Client: How does a binder grip a surface where acidic and basic side chains lie among aromatic and aliphatic ones? It has to cover the greasy parts without leaving charges buried and unpaired. My target is an ArsR/SmtB family transcription factor from Gammaproteobacteria, and my starting design is an 82-residue minibinder.

Target: MSKQESLEQGLAQVAAAIADGSRARMLCALMDGRAWTATELSLVAEVSASTASSHLARLQRQGLTACVRQGKHRYYRIASHEVALVVEQLMGLVDMGTGVLRSKTPERLRFARSCYDHLAGELG

Starting design: MLSLEEILRDPRLRRAAEEGGEEGEEAVASMQRAARVAVAWESERVLRRVVRHFGRELGFSEEEQEEFIEAFREAIERERRR

Modelled complex:
């Protein structure tokens, strides 16, 4: 397999991991720059605990989220600054595609970026 | 009419964190974190799920849970009018 074909397959796999409403909601929640438990993510994504665990495993396999232990609990966060930028740009594309209405999306994106910078300083 | 931050600082949440030890502190923080998202998303469904889940964990009565839900709902309505 060529280097180019491997990158194309990897891109498709990452996109497939994001292409689910519940996983997208989990990623959006994580953009607040904090680490979240699976329970919290299940609540905001409106799925069962077992479904949340499965979704988080898929996201983690593609390097989109990372799991860390803090105290007694496992927490999930956006895997890296680079992933946060990708999610932010995807959110921006959706907003521009629907941008007939005035939107708080620029402020929302700015808020998420600010929180991510804070989280990266605290958790990496 | 309470701002989102005033709702999140409700004395009942502080008391639950103080009385519940480490588990109580964690549950209050989780409720606050998830409620911020629910309000920002303007989602009453997510909001109710969050308040019901952590309200049970923190020992809030059904009446207290409804009071939180109504306060957060007003915060959602304020966001929609902006």
């Amino acid at each position: 397999m060529s280097k180019q074909e491997s990158l194309e397959q990897g891109l498709a796999q990452v996109a497939a991991a994001i292409a689910d409403g519940s996983r997208a909601r989990m990623l959006c929640a994580l953009m607040d720059g904090r680490a979240w438990t699976a329970t919290e993510l299940s609540l905001v994504a409106e799925v069962s605990a077992s479904t949340a665990s499965s979704h988080l495993a898929r996201l983690q396999r593609q390097g989109l989220t990372a799991c860390v232990r803090q105290g007694k609990h496992r927490y999930y966060r956006i895997a890296s600054h680079e992933v946060a930028l990708v999610v932010e740009q995807l959110m921006g594309l959706v907003d521009m595609g629907t941008g007939v209405l005035r939107s708080k999306t620029p402020e929302r994106l700015r808020f998420a970026r600010s929180c991510y910078d804070h989280l990266a300083g605290e958790l990496g | 009419m309470l701002s989102l931050e005033e709702i999140l600082r409700d004395p009942r949440l502080r008391r639950a964190a103080e009385e519940g030890g480490e588990e109580g502190e964690e549950a209050v923080a989780s409720m606050q974190r998830a409620a911020r998202v629910a309000v920002a998303w303007e989602s009453e469904r997510v909001l109710r799920r969050v308040v019901r889940h952590f309200g049970r964990e923190l020992g809030f009565s059904e009446e207290e849970q409804e009071e939180f839900i109504e306060a957060f709902r007003e915060a959602i309505e304020r966001e929609r009018r902006r």

Consultant: The binder meets that surface mainly through helices 3 and 4. Every structure and change in binding discussed here is predicted, and none is measured.

Client: What does S30Y do to the starting design?

Consultant: It brings a large predicted loss. The binder's Ser30, on helix 3, sits against the target's Glu40 and hydrogen-bonds to it. With tyrosine there is no reliable bound arrangement, probably because the ring cannot fit where the small serine does.

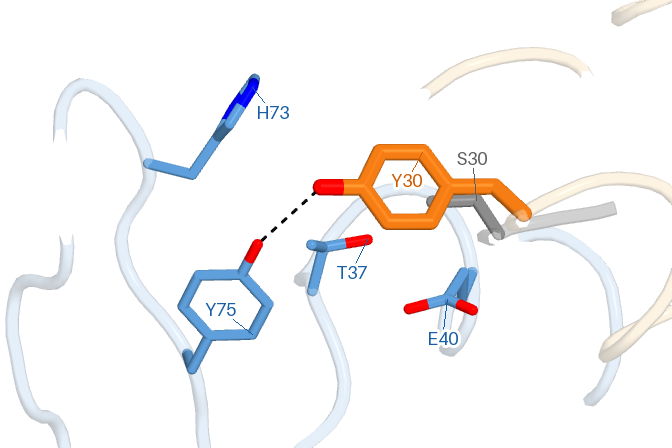
S30Y with the old side chain gray, the new one orange, and target Thr37, Glu40, His73 and Tyr75 blue. Only one of the repeated predictions is pictured each time, with dashes for its possible hydrogen bonds; some don't hold up in repeat predictions, and the text doesn't count them.

Client: And R33V+W41F, on the same helix?

Consultant: That mutant is far inferior by the score. The binder's Arg33 lies against target Trp36 and forms a salt bridge with Glu40, while its Trp41 covers target Arg25, Cys28, Ala29 and Val44. The replacements give up charge and surface, and the docking becomes uncertain. Either could be responsible.

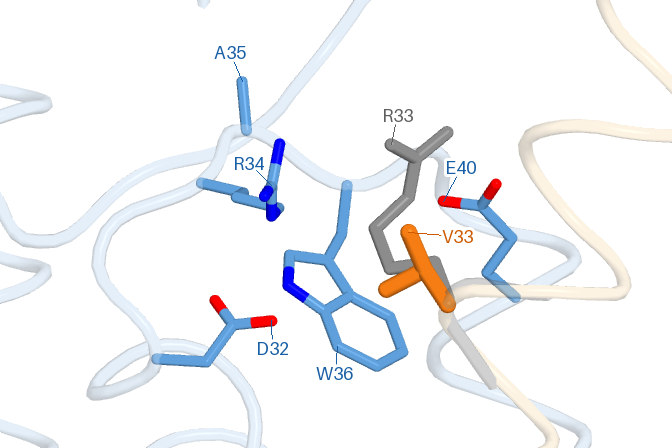
R33V laid onto the earlier design's pose, with target Asp32, Arg34, Ala35, Trp36 and Glu40.

Client: How about V46M, on helix 4?

Consultant: It comes out behind in the prediction. The binder's Val46 touches target Val44 and Glu46; methionine keeps only Val44, and the binder shifts. The longer chain may fit this spot less neatly.

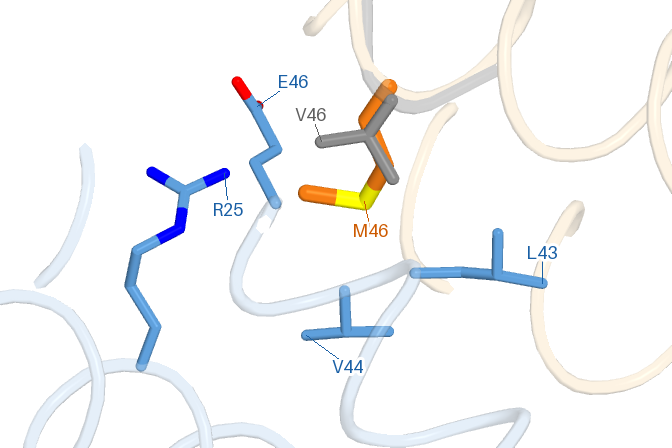
V46M beside target Arg25, Leu43, Val44 and Glu46.

Client: What happens with R45H+R49W?

Consultant: The predicted loss is large. On helix 4, the binder's Arg45 pairs with target Glu46, and its Arg49 rests on that glutamate while hydrogen-bonding to the backbone of target Leu43. The mutant cannot be placed with confidence, perhaps because it strips positive charge from around the acid.

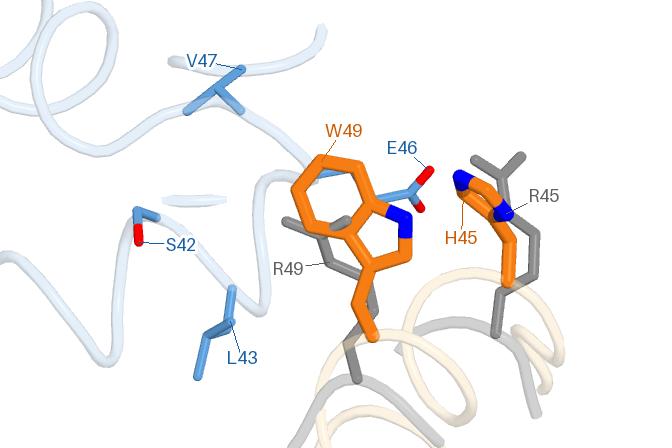
R45H+R49W near target Ser42, Leu43, Glu46 and Val47.

Client: And V46I?

Consultant: It is about level by the score, so valine stays. Isoleucine retains the contacts with target Val44 and Glu46, suggesting that a branched shape suits the position. The binder does move, however, bringing its Arg45 close to the target's similarly charged Arg25.

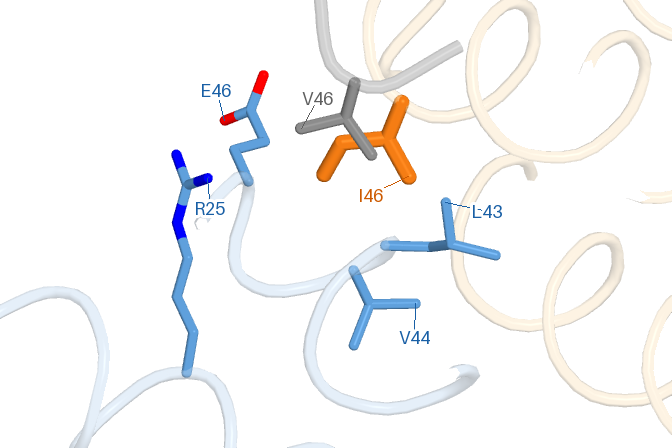
V46I beside target Arg25, Leu43, Val44 and Glu46.

Client: What about R33F alone?

Consultant: It falls far behind in the prediction, with no trustworthy pose. Phenylalanine could in principle lie against target Trp36, but it cannot replace arginine's salt bridge to Glu40. Nonpolar bulk alone seems insufficient here.

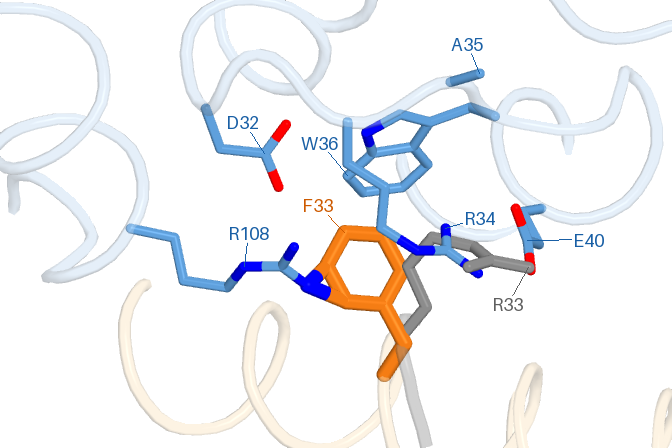
R33F among target Asp32, Arg34, Ala35, Trp36, Glu40 and Arg108.

Client: How does R45Y+R82E fare?

Consultant: It is much inferior by the score, and its placement is unresolved. Tyrosine cannot form the salt bridge from binder Arg45 to target Glu46, whereas the binder's Arg82, in a loop, only grazes target Lys104. That makes R45Y the likelier cause, though the pair does not isolate it.

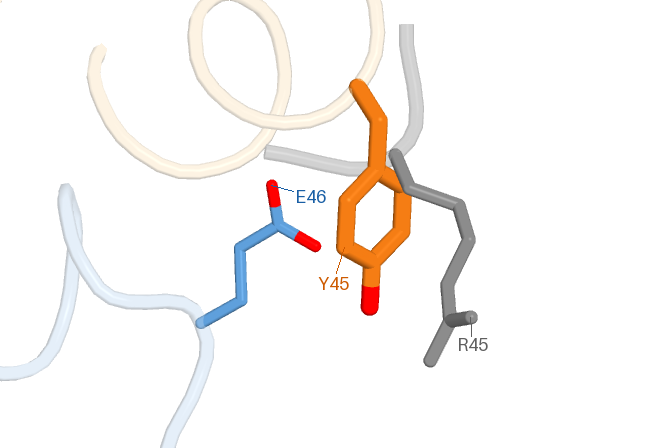
R45Y next to target Glu46.

Client: And A75V, on helix 5?

Consultant: The prediction is essentially unchanged, and the mutation is not kept. Neither alanine nor valine holds a lasting contact with the target. Elsewhere the binder's Trp41 picks up target Arg108, with no evident benefit.

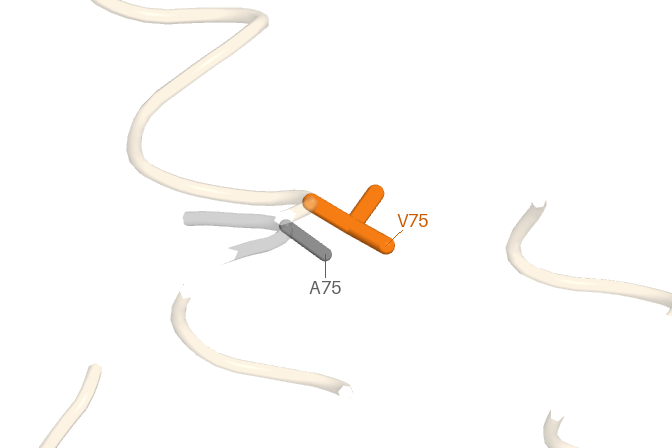
A75V, with no target residue near enough to draw.

Client: What does R49L do?

Consultant: It roughly ties by the score, so arginine remains. Leucine loses the hydrogen bond to the backbone of target Leu43 but still leans on Glu46, and binder Arg45 now nestles against that glutamate too. The hydrogen bond appears dispensable in this setting.

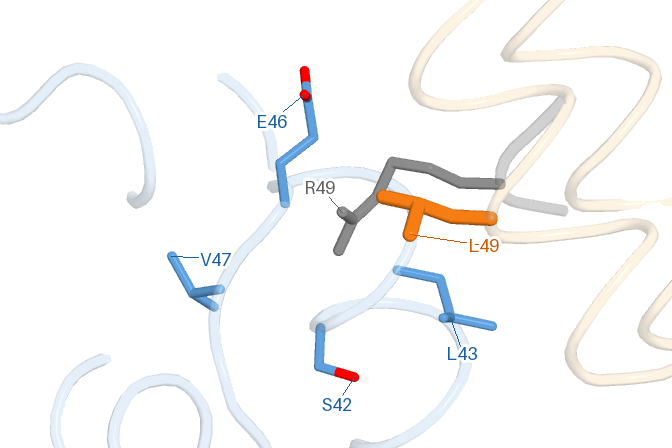
R49L near target Ser42, Leu43, Glu46 and Val47.

Client: And W41M?

Consultant: That is a large predicted loss, leaving no dependable model of the complex. Methionine is hydrophobic, but its thin, flexible chain presumably cannot stand in for the broad indole ring across target Arg25, Cys28, Ala29 and Val44.

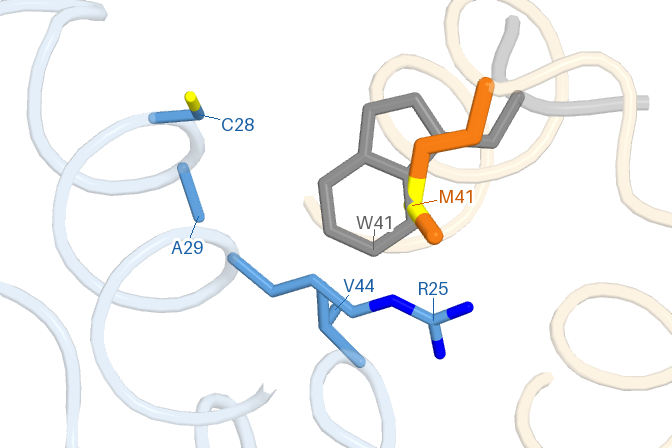
W41M facing target Arg25, Cys28, Ala29 and Val44.

Client: What of H53L, on helix 4?

Consultant: It comes out far behind in the prediction. The binder's His53 lies on target Thr39 and Leu43, and with leucine no convincing pose emerges. A flat ring may suit that surface better than a branched aliphatic group.

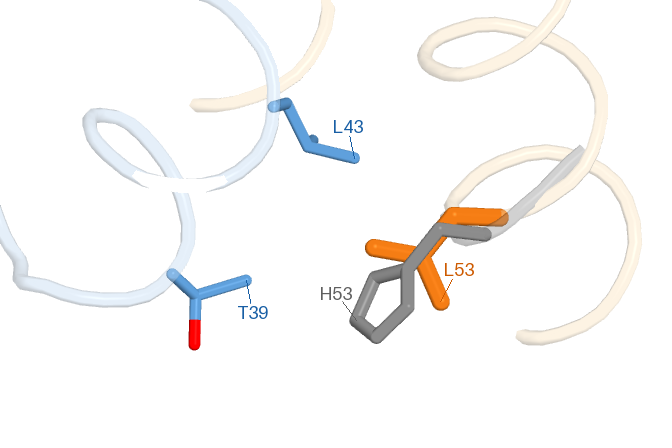
H53L beside target Thr39 and Leu43.

Client: Then how about R49D+H53F?

Consultant: This mutant is inferior by the score. Phenylalanine preserves the contacts with target Thr39 and Leu43, and binder Trp41 gains target Arg108. Aspartate, however, only brushes Leu43, losing arginine's backbone hydrogen bond and its contact with target Glu46. An acid near that glutamate may be unfavorable, but the two mutations are not separated.

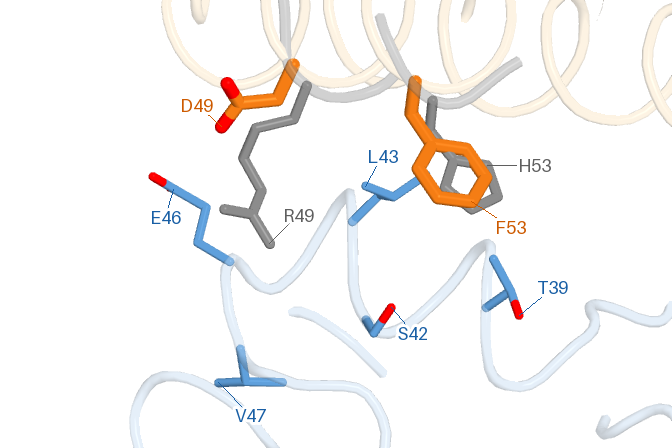
R49D+H53F with target Thr39, Ser42, Leu43, Glu46 and Val47.

Client: What happens with E26F+L47I?

Consultant: It comes out ahead in the prediction and becomes the best design so far, with both mutations carried forward. On helix 3, the binder's Glu26 hydrogen-bonds to target His73; phenylalanine instead spreads over Thr37, His73 and Tyr75. Binder position 47, on helix 4, has no persistent target contact before or after. The aromatic packing is the likelier explanation, though isoleucine could contribute within the fold.

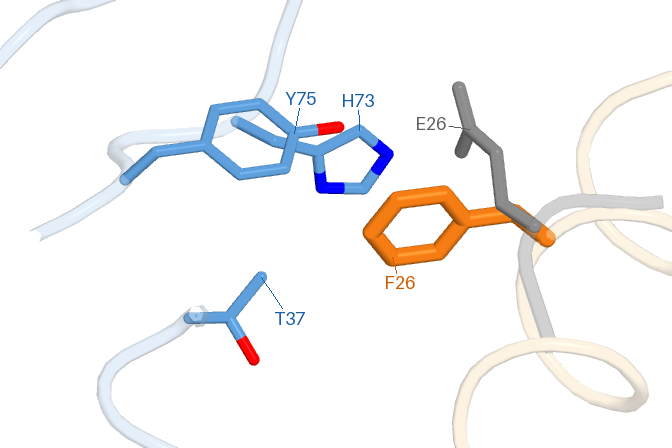
E26F facing target Thr37, His73 and Tyr75.

Client: From that design, what does F26L+R49H do?

Consultant: It gives a predicted loss. Leucine merely skims target Tyr75, giving up the ring's wider coverage. In this background binder Arg49 rests on target Glu46 and hydrogen-bonds to the backbone of Val47, while histidine hardly reaches Leu43 and Glu46. A new hydrogen bond from binder Glu23 to target His73 apparently cannot compensate.

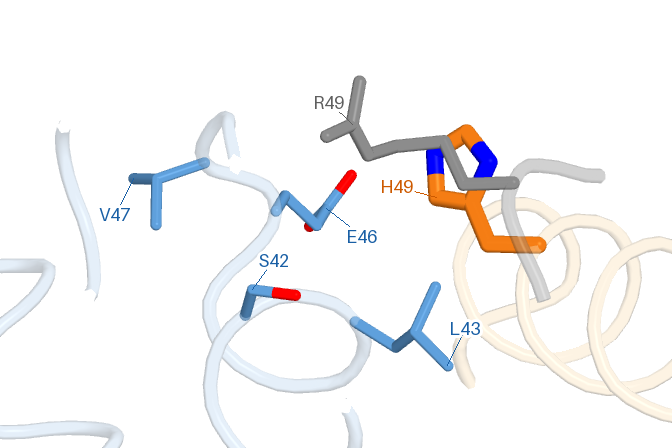
R49H near target Ser42, Leu43, Glu46 and Val47.

Client: And F26Q+H53Q?

Consultant: By the score, it is inferior to the best design so far. The binder's Gln26 trades the ring's packing for a hydrogen bond to target Tyr75, and its Gln53 keeps target Leu43 but loses Thr39. Reduced coverage at either site could explain it.

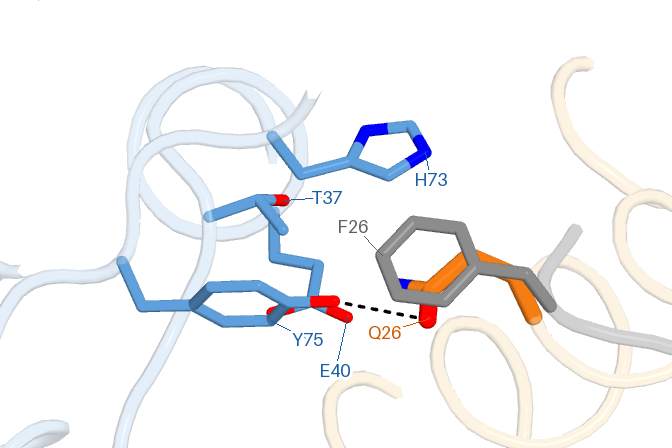
F26Q with target Thr37, Glu40, His73 and Tyr75.

Client: How does A34E+W41E fare?

Consultant: It lands far behind in the prediction, without a credible docking. The binder's Ala34, on helix 3, makes only glancing contact with target Trp36 and Val44, and a glutamate there may repel the target's Glu40. The other glutamate replaces tryptophan over the largely nonpolar patch around target Cys28, Ala29 and Val44. Both could be costly.

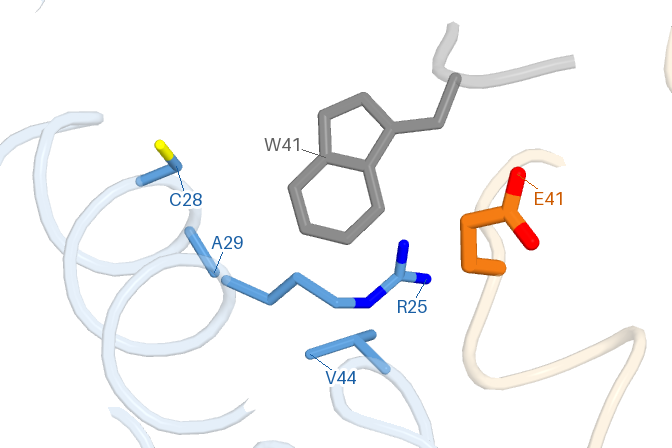
W41E laid onto the earlier design's pose, with target Arg25, Cys28, Ala29 and Val44.

Client: What about A34V?

Consultant: It is a predicted gain, and joins E26F+L47I in the best design so far. Where alanine scarcely meets target Trp36 and Val44, valine settles against Glu40. Its extra methyl groups probably fill spare room, and even a glutamate offers carbon atoms to rest on.

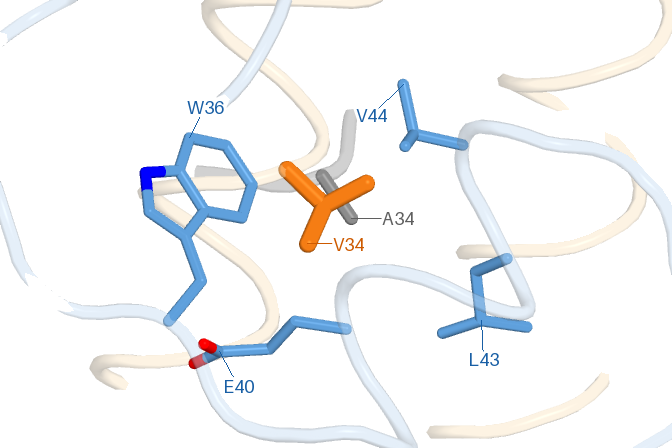
A34V among target Trp36, Glu40, Leu43 and Val44.

Client: And V34N+R49L on top of that?

Consultant: That mutant is far inferior by the score. Asparagine touches target Glu40 and Val44 and hydrogen-bonds to the Glu40 backbone, and binder Val37 also gains Val44. Leucine keeps target Glu46 but loses the backbone bond to Val47. These contacts do not explain so large a loss. R49L alone is neutral in the starting design, so burying a polar amide may be the cost, but the background differs.

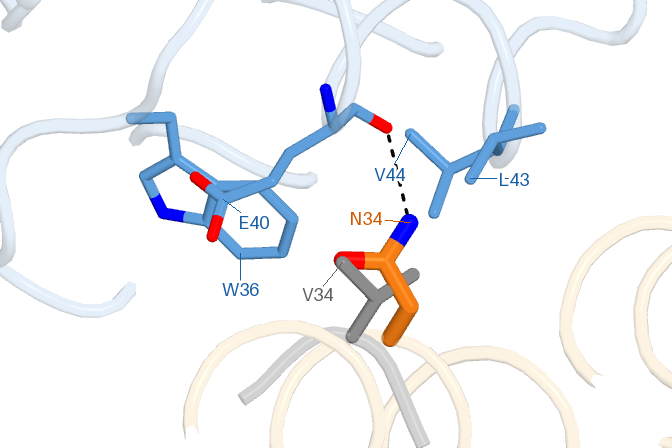
V34N among target Trp36, Glu40, Leu43 and Val44.

Client: What does V34K+R80Y do?

Consultant: It brings a large predicted loss, and the bound position is left in doubt. The binder's Arg80, on helix 5, has no regular target contact, so suspicion falls on lysine, without proof. Although its charge complements target Glu40, it may be too long for the space valine occupies.

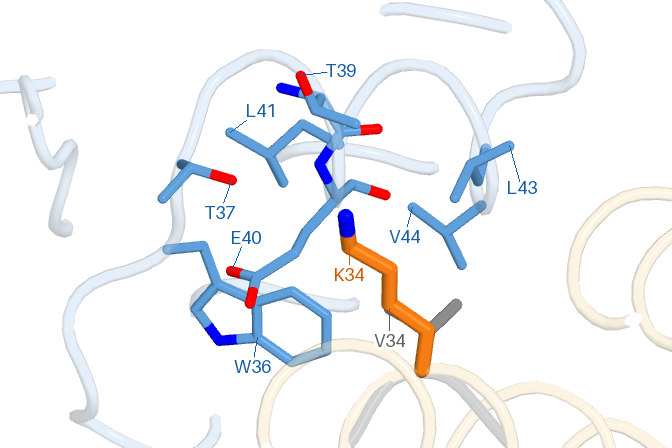
V34K laid onto the earlier design's pose, with target residues including Trp36, Glu40, Leu43 and Val44.

Client: Which design is best overall?

Consultant: The one carrying E26F+A34V+L47I. It is far superior to the start by the score, and its interface is predicted with confidence.

Final design: MLSLEEILRDPRLRRAAEEGGEEGEFAVASMQRVARVAVAWESERVIRRVVRHFGRELGFSEEEQEEFIEAFREAIERERRR

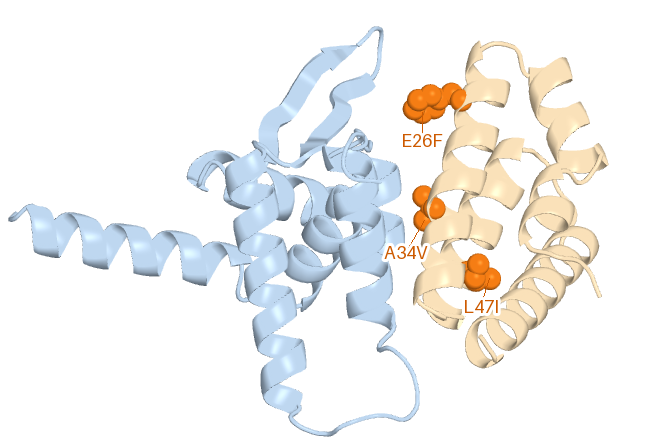
The whole final complex, with the target pale blue, the binder pale orange and the side chains changed by E26F+A34V+L47I as orange spheres.

Client: So what does this target want from a binder?

Consultant: On binder helix 3, the predictions favor an aromatic ring at 26 over target Thr37, His73 and Tyr75, and tryptophan at 41 over target Arg25, Cys28, Ala29 and Val44. Between them, the target's Glu40 is best met by a small hydrogen-bonding residue at 30, arginine at 33 and a compact nonpolar residue at 34. Binder Arg33 and Val37 cover target Trp36, and binder Glu23 pairs with target Lys72.

On helix 4, they favor arginine at 45 for target Glu46, valine or isoleucine at 46, and a side chain at 49 that reaches the same glutamate. Histidine at 53 lies on target Thr39 and Leu43, with binder Phe54 also against Leu43.

They disfavor bulk at 30, losing the charge at 33, shrinking 41, methionine at 46 and leucine at 53. Polar or charged residues at 34, an acid at 49 and replacing Arg45 also look unfavorable, though that evidence comes only from paired mutations.